# Antibody mutations against a Spizellomyces stress-response A/B barrel domain-containing protein

Target sequence: MTVTHIVLFKVKPDIPPQQLAEFDTQVRSLKQVPGVQKLSFGPTFKTDRARGYTHALVVELPNQQALNDYAANEHHVTVIKNHIRPAVMEDGILAMDIEQ

Starting antibody Fv, with heavy (H:) and light (L:) chains each numbered sequentially: VH: EVQLQQSGPELVQPGASVKISCKTSGYTFTWNVIHWVKQSHGKSLEWIGGILSASGRTSYKQSFKDKATLTVDKSSSTAYMELNSLTSEDSAVYYCATIPFRYWGQGTLVTVSA VL: DILLTQSPAILSVSPGERVSFSCRASQSDGNSRHWFQQRINGSPRLLIEYITELASGIPSRFSGSGSGTDFTLTINSVESEDIADYYCQQLTKTPTTFGSGTKLEIK

This is the structural model for those sequences.
Amino acid sequence: MTVTHIVLFKVKPDIPPQQLAEFDTQVRSLKQVPGVQKLSFGPTFKTDRARGYTHALVVELPNQQALNDYAANEHHVTVIKNHIRPAVMEDGILAMDIEQ
Amino acid sequence: EVQLQQSGPELVQPGASVKISCKTSGYTFTWNVIHWVKQSHGKSLEWIGGILSASGRTSYKQSFKDKATLTVDKSSSTAYMELNSLTSEDSAVYYCATIPFRYWGQGTLVTVSA
Amino acid sequence: DILLTQSPAILSVSPGERVSFSCRASQSDGNSRHWFQQRINGSPRLLIEYITELASGIPSRFSGSGSGTDFTLTINSVESEDIADYYCQQLTKTPTTFGSGTKLEIK
């Protein structure tokens, strides 16, 4: 069963443009992690019901083991530490995972 | 479809200023950075700076910090770059780009007459 | 700033030949190597993102590869419409920088 990994971000409102560009680039680079079948990322174009979340990441993976491997991957861990955490607000990450 | 439409060519005198527009459509203007890029005739591309439309906050390459001023008008989904104190070295084609460089404007030729 | 050096400055090949464009970074900078085509009087057109990812609408004869400091754009079988300048870009470190460019000529 394929896994859809969904992550919503509350990007800091006054993020410097260069930091936002690095965040965007690095999140999109997660498509290079082994097992990723598809990666979609970008800002929401509708904000009324977004509850303050600004960006969504959607990752398609072949199974739950691939999700575990993705989570532990060195590139993924580095992106979280160096690019995601500094760019998002405190408690600004919401994640969920579904199977199809 | 994402589109960036730039203002037309400019022929200007040394010492003058010019303001180039980049009207955007087909995407969320607020959270994407609009980047500006210079290309002198027969030369490579050089990043000038970027502006986040959500906040109006700017970042500049150091060499352009005193040359270029980036602004946005959210109501018209338009980004602007003003170049001041023009010299012949500023003669170039200027592009806007976004997401982050997937979509480009058609370019604006600026010619600074000697 | 990260310097991107493209070599050679000019590639001249016959239609149907395989051609490769070199982009060398002054330091290892990760996974953000993008490639652009620019035809005469045209805007840059994105070909490849993140070293290997073909952009939407780009023919499959284009591909990207590389790691560390050495990156390559390849056209499997060159067509006449591929006459253009080609640029690499890095987005890993600010300021983003572009390579010096390689001109493709068709004999």
């Amino acid at each position: 069963m394929t896994v859809t990994h969904i992550v919503l971000f509350k990007v800091k409102p006054d993020i410097p443009p260069q930091q936002l560009a690095e965040f965007d680039t690095q999140v999109r680079s997660l498509k290079q992690v082994p097992g990723v079948q598809k990666l979609s990322f970008g800002p929401t174009f509708k904000t009324d019901r977004a509850r303050g979340y600004t960006h969504a990441l959607v990752v398609e993976l072949p199974n739950q083991q691939a999700l575990n491997d993705y989570a532990a991957n060195e590139h993924h861990v580095t992106v979280i530490k160096n690019h995601i955490r500094p760019a998002v607000m405190e408690d600004g990450i919401l994640a969920m995972d579904i199977e199809q | 479809e994402v589109q960036l439409q730039q203002s037309g060519p400019e022929l200007v005198q040394p010492g003058a200023s010019v303001k180039i527009s980049c009207k955007t459509s087909g995407y969320t203007f607020t959270w994407n950075v609009i980047h500006w890029v210079k290309q002198s005739h027969g030369k490579s591309l050089e990043w000038i700076g970027g502006i986040l439309s959500a906040s109006g906050r700017t970042s500049y390459k150091q060499s352009f910090k005193d040359k270029a001023t980036l602004t946005v008008d959210k109501s018209s989904s338009t980004a602007y770059m003003e170049l001041n104190s023009l010299t012949s070295e500023d003669s170039a084609v200027y592009y806007c780009a976004t997401i982050p460089f997937r979509y480009w404007g058609q370019g604006t030729l600026v010619t600074v007459s000697a | 700033d990260i310097l991107l050096t493209q070599s050679p400055a000019i590639l001249s090949v016959s239609p149907g030949e395989r051609v490769s464009f070199s982009c060398r970074a002054s330091q290892s900078d990760g996974n953000s190597r993008h490639w652009f085509q620019q035809r005469i009087n045209g805007s840059p057109r994105l070909l490849i993102e993140y070293i290997t990812e073909l952009a939407s609408g780009i023919p499959s004869r284009f591909s990207g590869s590389g790691s560390g400091t050495d990156f390559t754009l390849t056209i499997n079988s060159v067509e006449s419409e591929d006459i253009a300048d080609y640029y690499c870009q890095q987005l890993t470190k600010t300021p983003t920088t572009f390579g010096s460019g390689t001109k493709l000529e068709i004999k």

All structures and binding changes here come from computer prediction, and none was measured in a laboratory.

## Design 1: L:p.Glu53Asp

L:Glu53, in CDR-L2, rests against the target's Lys31. What happens when this acidic side chain is shortened?

Prediction: The mutation is predicted to be tolerated, with binding about unchanged. L:Asp53 keeps the contact and forms a salt bridge with Lys31, which may add little because water competes for exposed charges. The starting antibody remains the template, the best design so far.

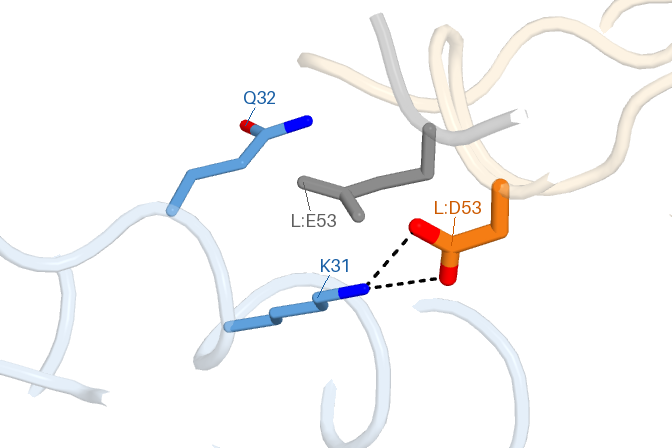
L:p.Glu53Asp beside the target's Lys31 and Gln32, with the old side chain gray, the new one orange and target residues blue. These views use one predicted model apiece and draw its polar contacts as dashes; the text follows the consensus of the predictions, so the two can differ.

## Design 2: H:p.Thr28Glu

H:Thr28, in CDR-H1, lies against the target's Phe45. How does glutamate fare there?

Prediction: Predicted affinity is lower, and the template stays. The model cannot place the complex reliably, so the new contacts are unknown. A long, charged side chain may be a poor partner for an aromatic ring.

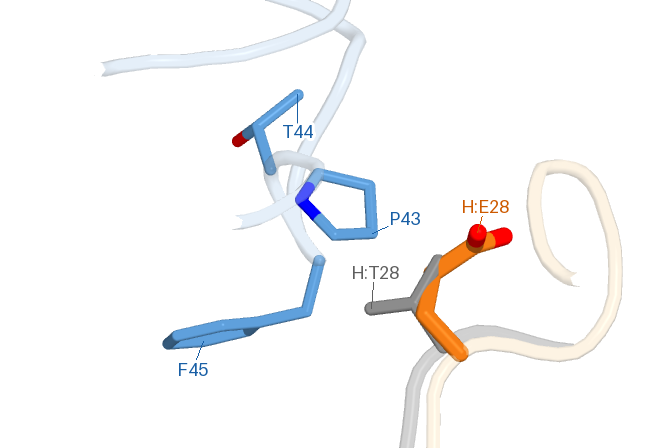
H:p.Thr28Glu with the target's Pro43, Thr44 and Phe45.

## Design 3: H:p.His35Tyr and L:p.Glu53Pro

H:His35 grazes the target's Ala21, while L:Glu53 meets the target's Lys31. What do tyrosine and proline do together?

Prediction: The pair is predicted to diminish binding and is dropped. No dependable binding geometry emerges. Tyrosine might crowd the interface, or proline might distort CDR-L2, but the effects cannot be separated.

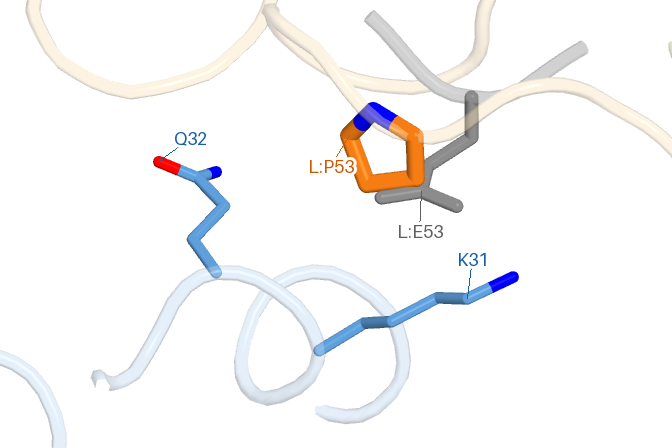
L:p.Glu53Pro with the target's Lys31 and Gln32.

## Design 4: H:p.Ile99Gln

H:Ile99, in CDR-H3, has no consistent contact with the target. What follows from making it polar?

Prediction: Predicted affinity is much higher, and this design becomes the template. H:Gln99 lies against the target's Ala21 and Asp24, hydrogen bonding to the Ala21 backbone and to Asp24 and Thr25. Its amide can both donate and accept hydrogen bonds, which probably suits this polar stretch of helix. The gain comes despite the loss of a salt bridge between H:Arg57 and the target's Asp14.

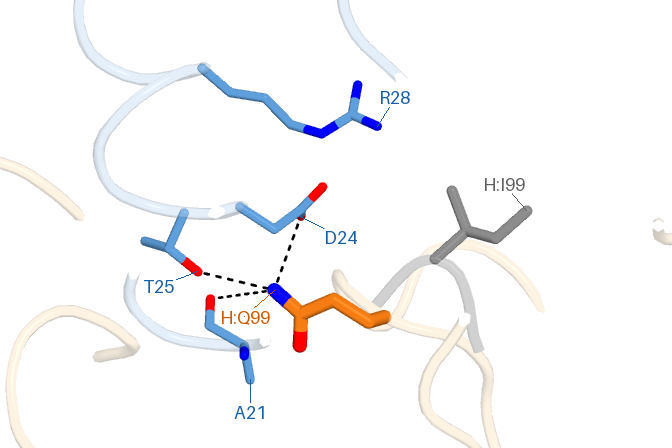
H:p.Ile99Gln with the target's Ala21, Asp24, Thr25 and Arg28.

## Design 5: H:p.Thr28Val and H:p.Arg102Ile

H:Thr28 touches the target's Phe45, and H:Arg102 in CDR-H3 sits near the target's Arg28, a like charge. How do two branched hydrophobic replacements compare?

Prediction: The combination is predicted to be severely damaging and is not kept. The model finds no trustworthy arrangement of the partners. Any relief of charge repulsion seems to be outweighed, though it is unclear which mutation carries the cost.

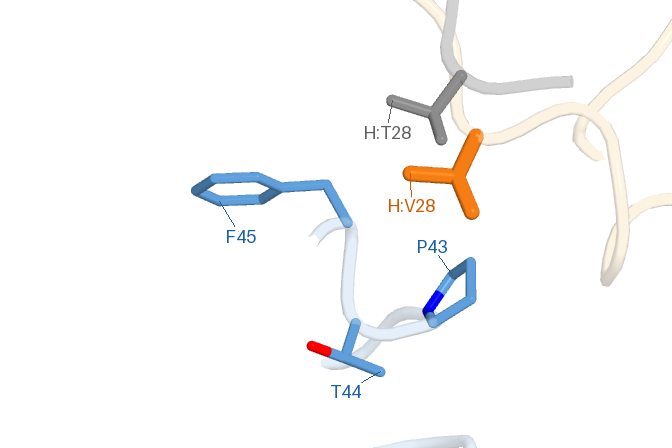
H:p.Thr28Val with the target's Pro43, Thr44 and Phe45.

## Design 6: H:p.Asn32Asp, H:p.Leu52Phe and H:p.Gln99His

H:Asn32 brushes the target's Pro43, H:Leu52 in CDR-H2 covers its Pro17 and Leu20, and H:Gln99 hydrogen bonds to its Ala21, Asp24 and Thr25. What is the effect of changing all three?

Prediction: Predicted affinity is far lower, so the template stands. The complex is too uncertain to show contacts. Histidine may fail to reproduce glutamine's hydrogen bonds, but the other mutations could also contribute.

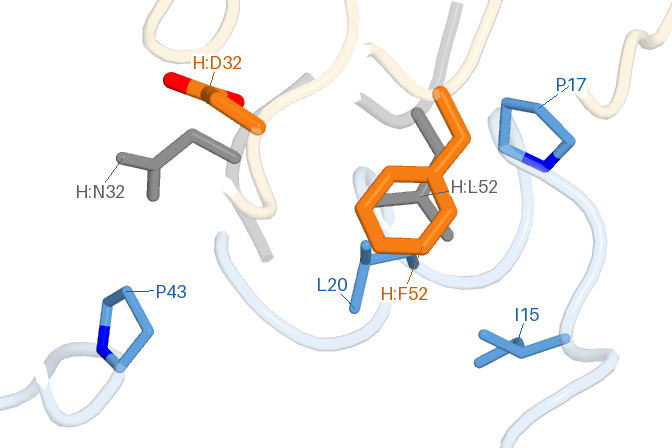
H:p.Leu52Phe and H:p.Asn32Asp with the target's Ile15, Pro17, Leu20 and Pro43.

## Design 7: H:p.Gly50Asp and H:p.Ser59Arg

In CDR-H2, H:Gly50 just reaches the target's Pro17. H:Ser59 touches the target's Pro17 and Gln18 and hydrogen bonds to the Gln18 backbone. What does placing charges here do?

Prediction: These mutations are predicted to diminish binding sharply and are discarded. No reliable placement is found. Both add bulk and charge near the start of a target helix, where there may be little room for either.

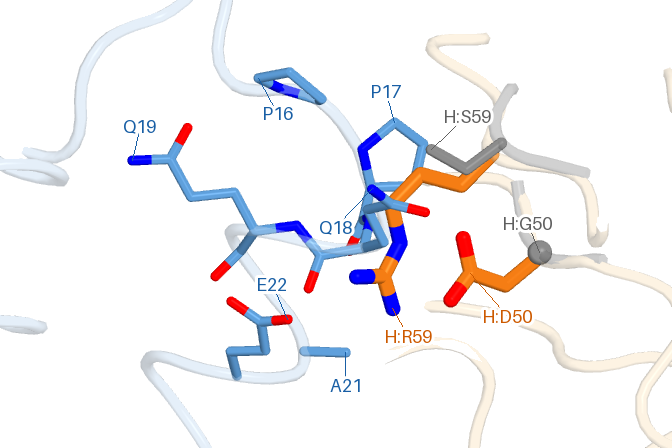
H:p.Ser59Arg and H:p.Gly50Asp laid onto the template's pose, with the target's Pro16, Pro17, Gln18, Gln19, Ala21 and Glu22.

## Design 8: H:p.Val33Met and H:p.Arg57Lys

H:Val33 sits against the target's Pro17 and Leu20. H:Arg57 touches the target's Asp14 and Pro17 and hydrogen bonds to the Asp14 backbone. How do these chemically similar replacements fare?

Prediction: The pair is predicted to be damaging, and the template is unchanged. H:Met33 trades Leu20 for the target's Ala21, while H:Lys57 keeps the backbone bond but fits less closely against Asp14. H:Trp31 picks up Leu20, yet H:Leu52 loses Pro17 and H:Ser59 loses its bond to Gln18. Together, the mutations seem to unsettle the fit around Pro17.

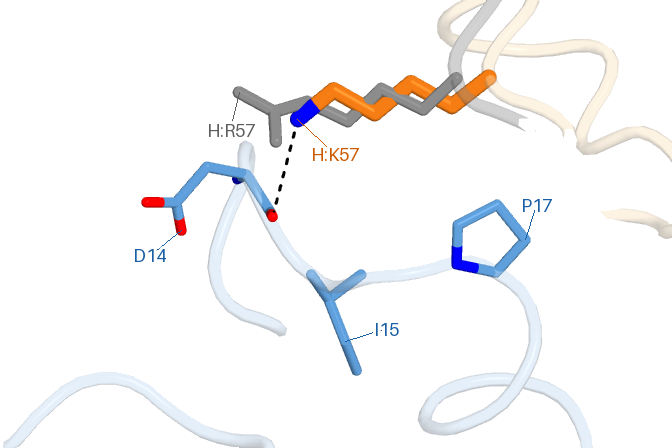
H:p.Arg57Lys with the target's Asp14, Ile15 and Pro17.

## Design 9: H:p.Arg102Tyr, L:p.Asn31Phe and L:p.Leu91Thr

H:Arg102 is near the target's positive Arg28. L:Asn31, in CDR-L1, hydrogen bonds to the target's Gln26, Ser29, Gln32 and His75, and L:Leu91, in CDR-L3, touches its Thr25. What happens with two aromatics and a smaller polar residue?

Prediction: The trio is predicted to boost binding greatly and becomes the template. H:Tyr102 skims Arg28, L:Phe31 lies against Gln32 and His75, and L:Thr91 lightly touches Thr25 and Gln26. H:Pro100 now meets Arg28, and L:Tyr50 and L:Glu53 make new contacts with Gln32, although H:Gln99 loses its bond to the target's Ala21. Reduced repulsion and aromatic packing plausibly outweigh the lost hydrogen bonds, but no single mutation can take the credit.

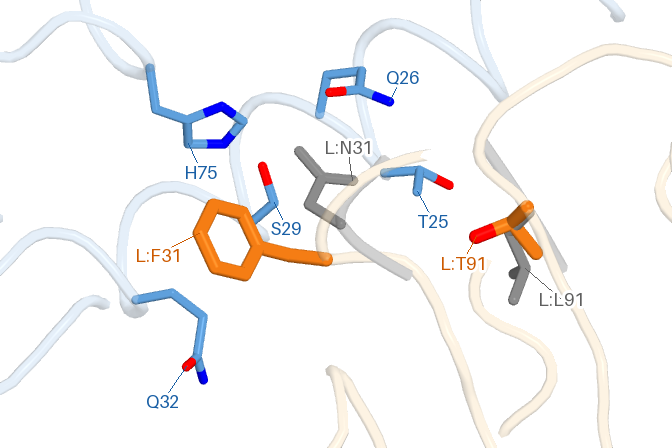
L:p.Asn31Phe and L:p.Leu91Thr with the target's Thr25, Gln26, Ser29, Gln32 and His75.

## Design 10: H:p.Leu52Ile

H:Leu52 covers the target's Pro17 and Leu20. Does the position of its branch matter?

Prediction: Predicted affinity is about the same, and the template stays. H:Ile52 keeps both contacts and, along with H:Trp31, reaches the target's Ile15. H:Thr30 engages the target's Thr44 and Phe45, but H:Trp31 leaves Pro43 and L:Thr94 loses its hydrogen bond to Glu22. The gains and losses may simply cancel.

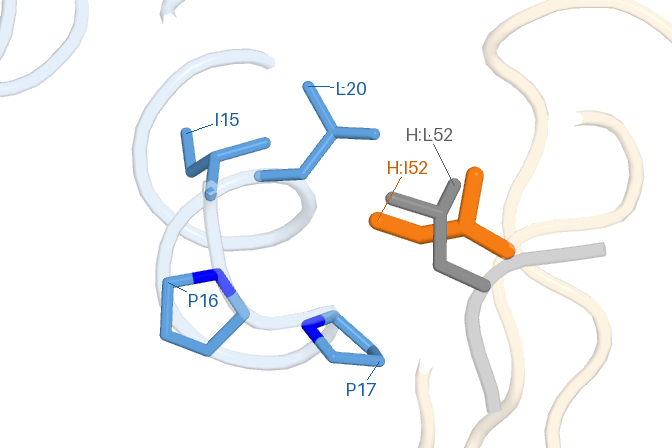
H:p.Leu52Ile with the target's Ile15, Pro16, Pro17 and Leu20.

## Design 11: H:p.Gly50Trp and H:p.Gln99Met

H:Gly50 grazes the target's Pro17, while H:Gln99 touches its Ala21 and hydrogen bonds to its Asp24 and Thr25. What do hydrophobic residues bring here?

Prediction: Predicted affinity is much lower, and neither mutation is kept. The model gives no dependable complex. Methionine lacks glutamine's amide and tryptophan needs far more space than glycine, so either could be responsible.

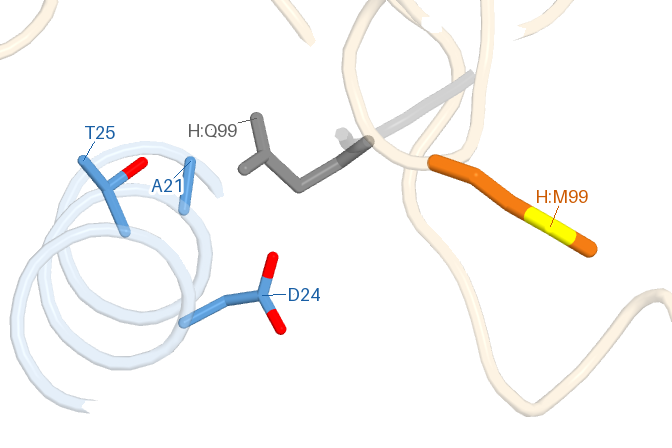
H:p.Gln99Met laid onto the template's pose, with the target's Ala21, Asp24 and Thr25.

## Design 12: H:p.Gly50Ser and L:p.Phe31Tyr

H:Gly50 is just within reach of the target's Pro17, and L:Phe31 rests on its Gln32 and His75. What happens when each gains a hydroxyl group?

Prediction: The pair is predicted to be tolerated, with no real gain, so the template holds. H:Ser50 brushes Pro17 and Gln18, L:Tyr31 keeps the same partners, and H:Arg57 slips off Pro17. Serine is probably small enough to fit, and tyrosine preserves the ring.

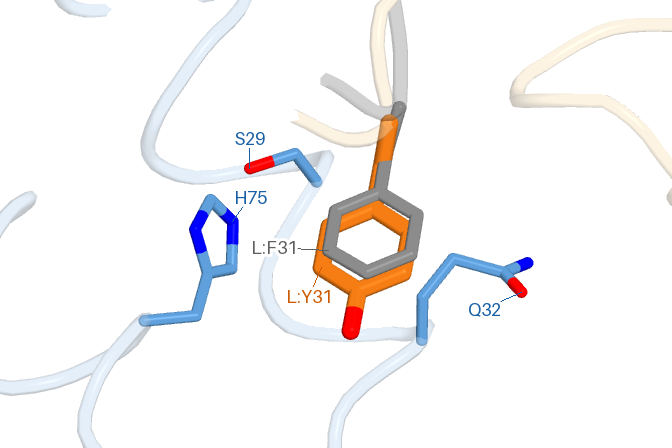
L:p.Phe31Tyr with the target's Ser29, Gln32 and His75.

## Design 13: H:p.Leu52Phe

H:Leu52 contacts the target's Pro17 and Leu20. What does phenylalanine do here on its own?

Prediction: Predicted affinity is essentially unchanged, as is the template. H:Phe52 keeps both contacts and extends to the target's Ile15. This patch appears to accept several hydrophobic shapes, which points toward the other mutations in design 6, although that design used an earlier template.

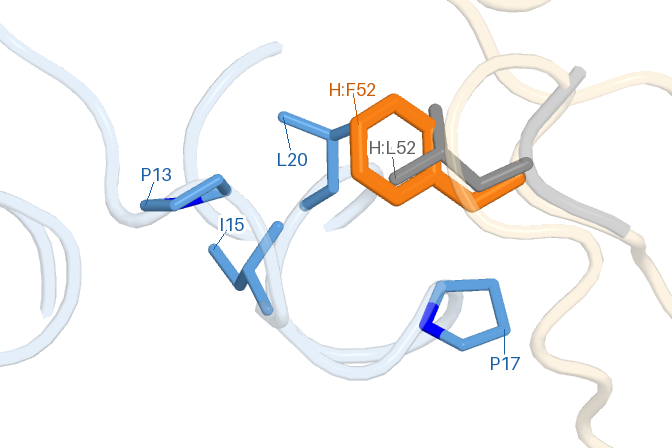
H:p.Leu52Phe with the target's Pro13, Ile15, Pro17 and Leu20.

## Design 14: H:p.Gln99Leu, L:p.Phe31Leu and L:p.Thr91Ser

H:Gln99 hydrogen bonds to the target's Asp24 and Thr25, L:Phe31 meets its Gln32 and His75, and L:Thr91 skims its Thr25 and Gln26. How do two leucines and a serine fare?

Prediction: The set is predicted to be highly damaging and is dropped. The binding geometry is unresolved. Every design replacing H:Gln99 loses heavily, suggesting that its amide matters, but each carries other mutations, here including the loss of an aromatic ring.

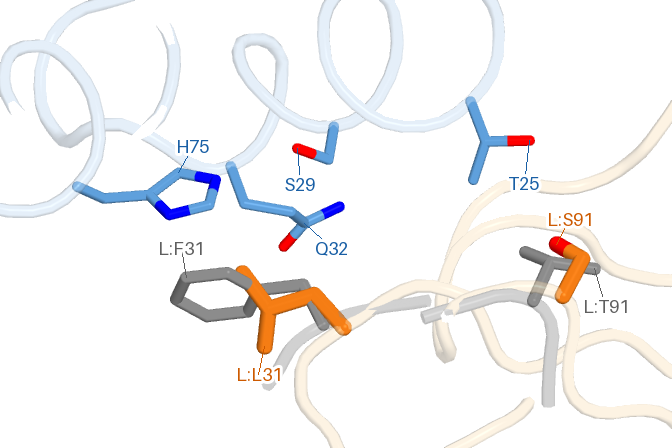
L:p.Phe31Leu and L:p.Thr91Ser with the target's Thr25, Ser29, Gln32 and His75.

## Design 15: H:p.Arg57Tyr and L:p.Thr91Gln

H:Arg57 hydrogen bonds to the backbone of the target's Asp14 and lies along its Pro16 and Pro17. L:Thr91 lightly contacts the target's Thr25 and Gln26. What do tyrosine and glutamine change?

Prediction: Both together are predicted to be tolerated, leaving binding similar and the template in place. H:Tyr57 touches Asp14 and Pro17 without the backbone bond, while L:Gln91 sits against Thr25 and hydrogen bonds to it. One bond may compensate for the other.

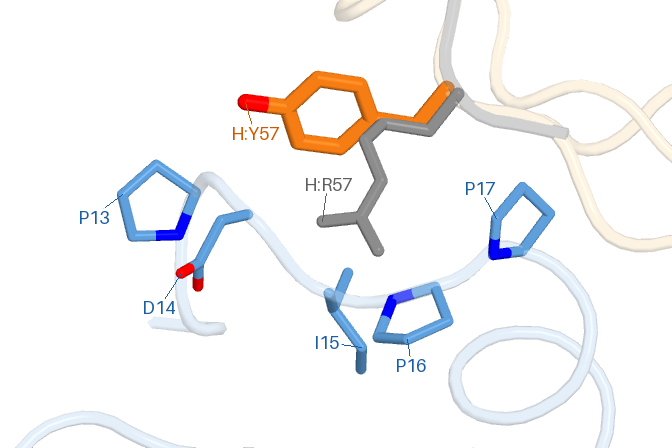
H:p.Arg57Tyr with the target's Pro13, Asp14, Ile15, Pro16 and Pro17.

## Design 16: H:p.Ala54Leu and L:p.Thr94Phe

H:Ala54, in CDR-H2, makes no lasting target contact. L:Thr94, in CDR-L3, touches the target's Gln18 and hydrogen bonds to its Glu22. What is the effect of larger hydrophobic side chains?

Prediction: The pair is predicted to be advantageous and becomes the template. L:Phe94 spreads across the target's Gln18, Ala21 and Glu22, while its own backbone hydrogen bonds to Gln18 and Glu22. H:Leu54 still has no steady contact. Broader coverage of the helix is the likelier explanation, though neither mutation is tested alone.

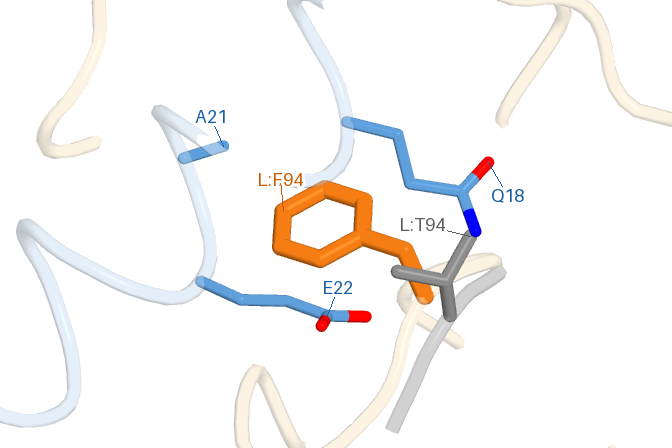
L:p.Thr94Phe with the target's Gln18, Ala21 and Glu22.

## The final design

Design 16 is the best overall, with a confidently modelled interface and predicted affinity far higher than at the start. It carries H:p.Ala54Leu, H:p.Ile99Gln, H:p.Arg102Tyr, L:p.Asn31Phe, L:p.Leu91Thr and L:p.Thr94Phe.

Final sequence: VH: EVQLQQSGPELVQPGASVKISCKTSGYTFTWNVIHWVKQSHGKSLEWIGGILSLSGRTSYKQSFKDKATLTVDKSSSTAYMELNSLTSEDSAVYYCATQPFYYWGQGTLVTVSA VL: DILLTQSPAILSVSPGERVSFSCRASQSDGFSRHWFQQRINGSPRLLIEYITELASGIPSRFSGSGSGTDFTLTINSVESEDIADYYCQQTTKFPTTFGSGTKLEIK

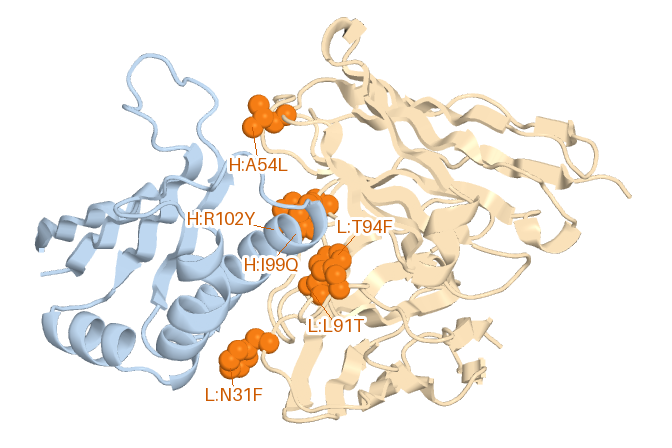
The whole final complex, with the target pale blue, the antibody pale orange and side chains that differ from the start as orange spheres.

## What this target wants from a binder

The predictions favor a polar residue facing the target's Asp24 and Thr25. H:Gln99 supplies it and is the only mutation shown to give a gain by itself. L:Thr91 and L:Tyr50 also hydrogen bond to Thr25 in the final model.

Around this center, they favor aromatic and hydrophobic cover. H:Trp31 spans the target's Val11, Pro13, Leu20, Pro43, Thr54 and His55. H:Val33 and H:Leu52 cover its Pro17 and Leu20, with isoleucine or phenylalanine serving equally well at H:52. Phenylalanine or tyrosine at L:31 meets the target's Gln32 and His75, L:Phe94 covers its Gln18, Ala21 and Glu22, and L:Tyr50 lies along its Arg28, Ser29, Lys31 and Gln32.

Polar contacts complete the interface. H:Arg57 and H:Ser59 bond to the target's backbone at Asp14 and Gln18, and the acidic L:Glu49 and L:Glu53 meet its Lys31.

The predictions disfavor glutamate at H:28. Less certainly, because the evidence comes from combined mutations, they favor keeping H:Gln99, H:Val33 and H:Ser59, keeping H:50 small and uncharged, and using tyrosine at H:102 to avoid a positive charge beside the target's Arg28.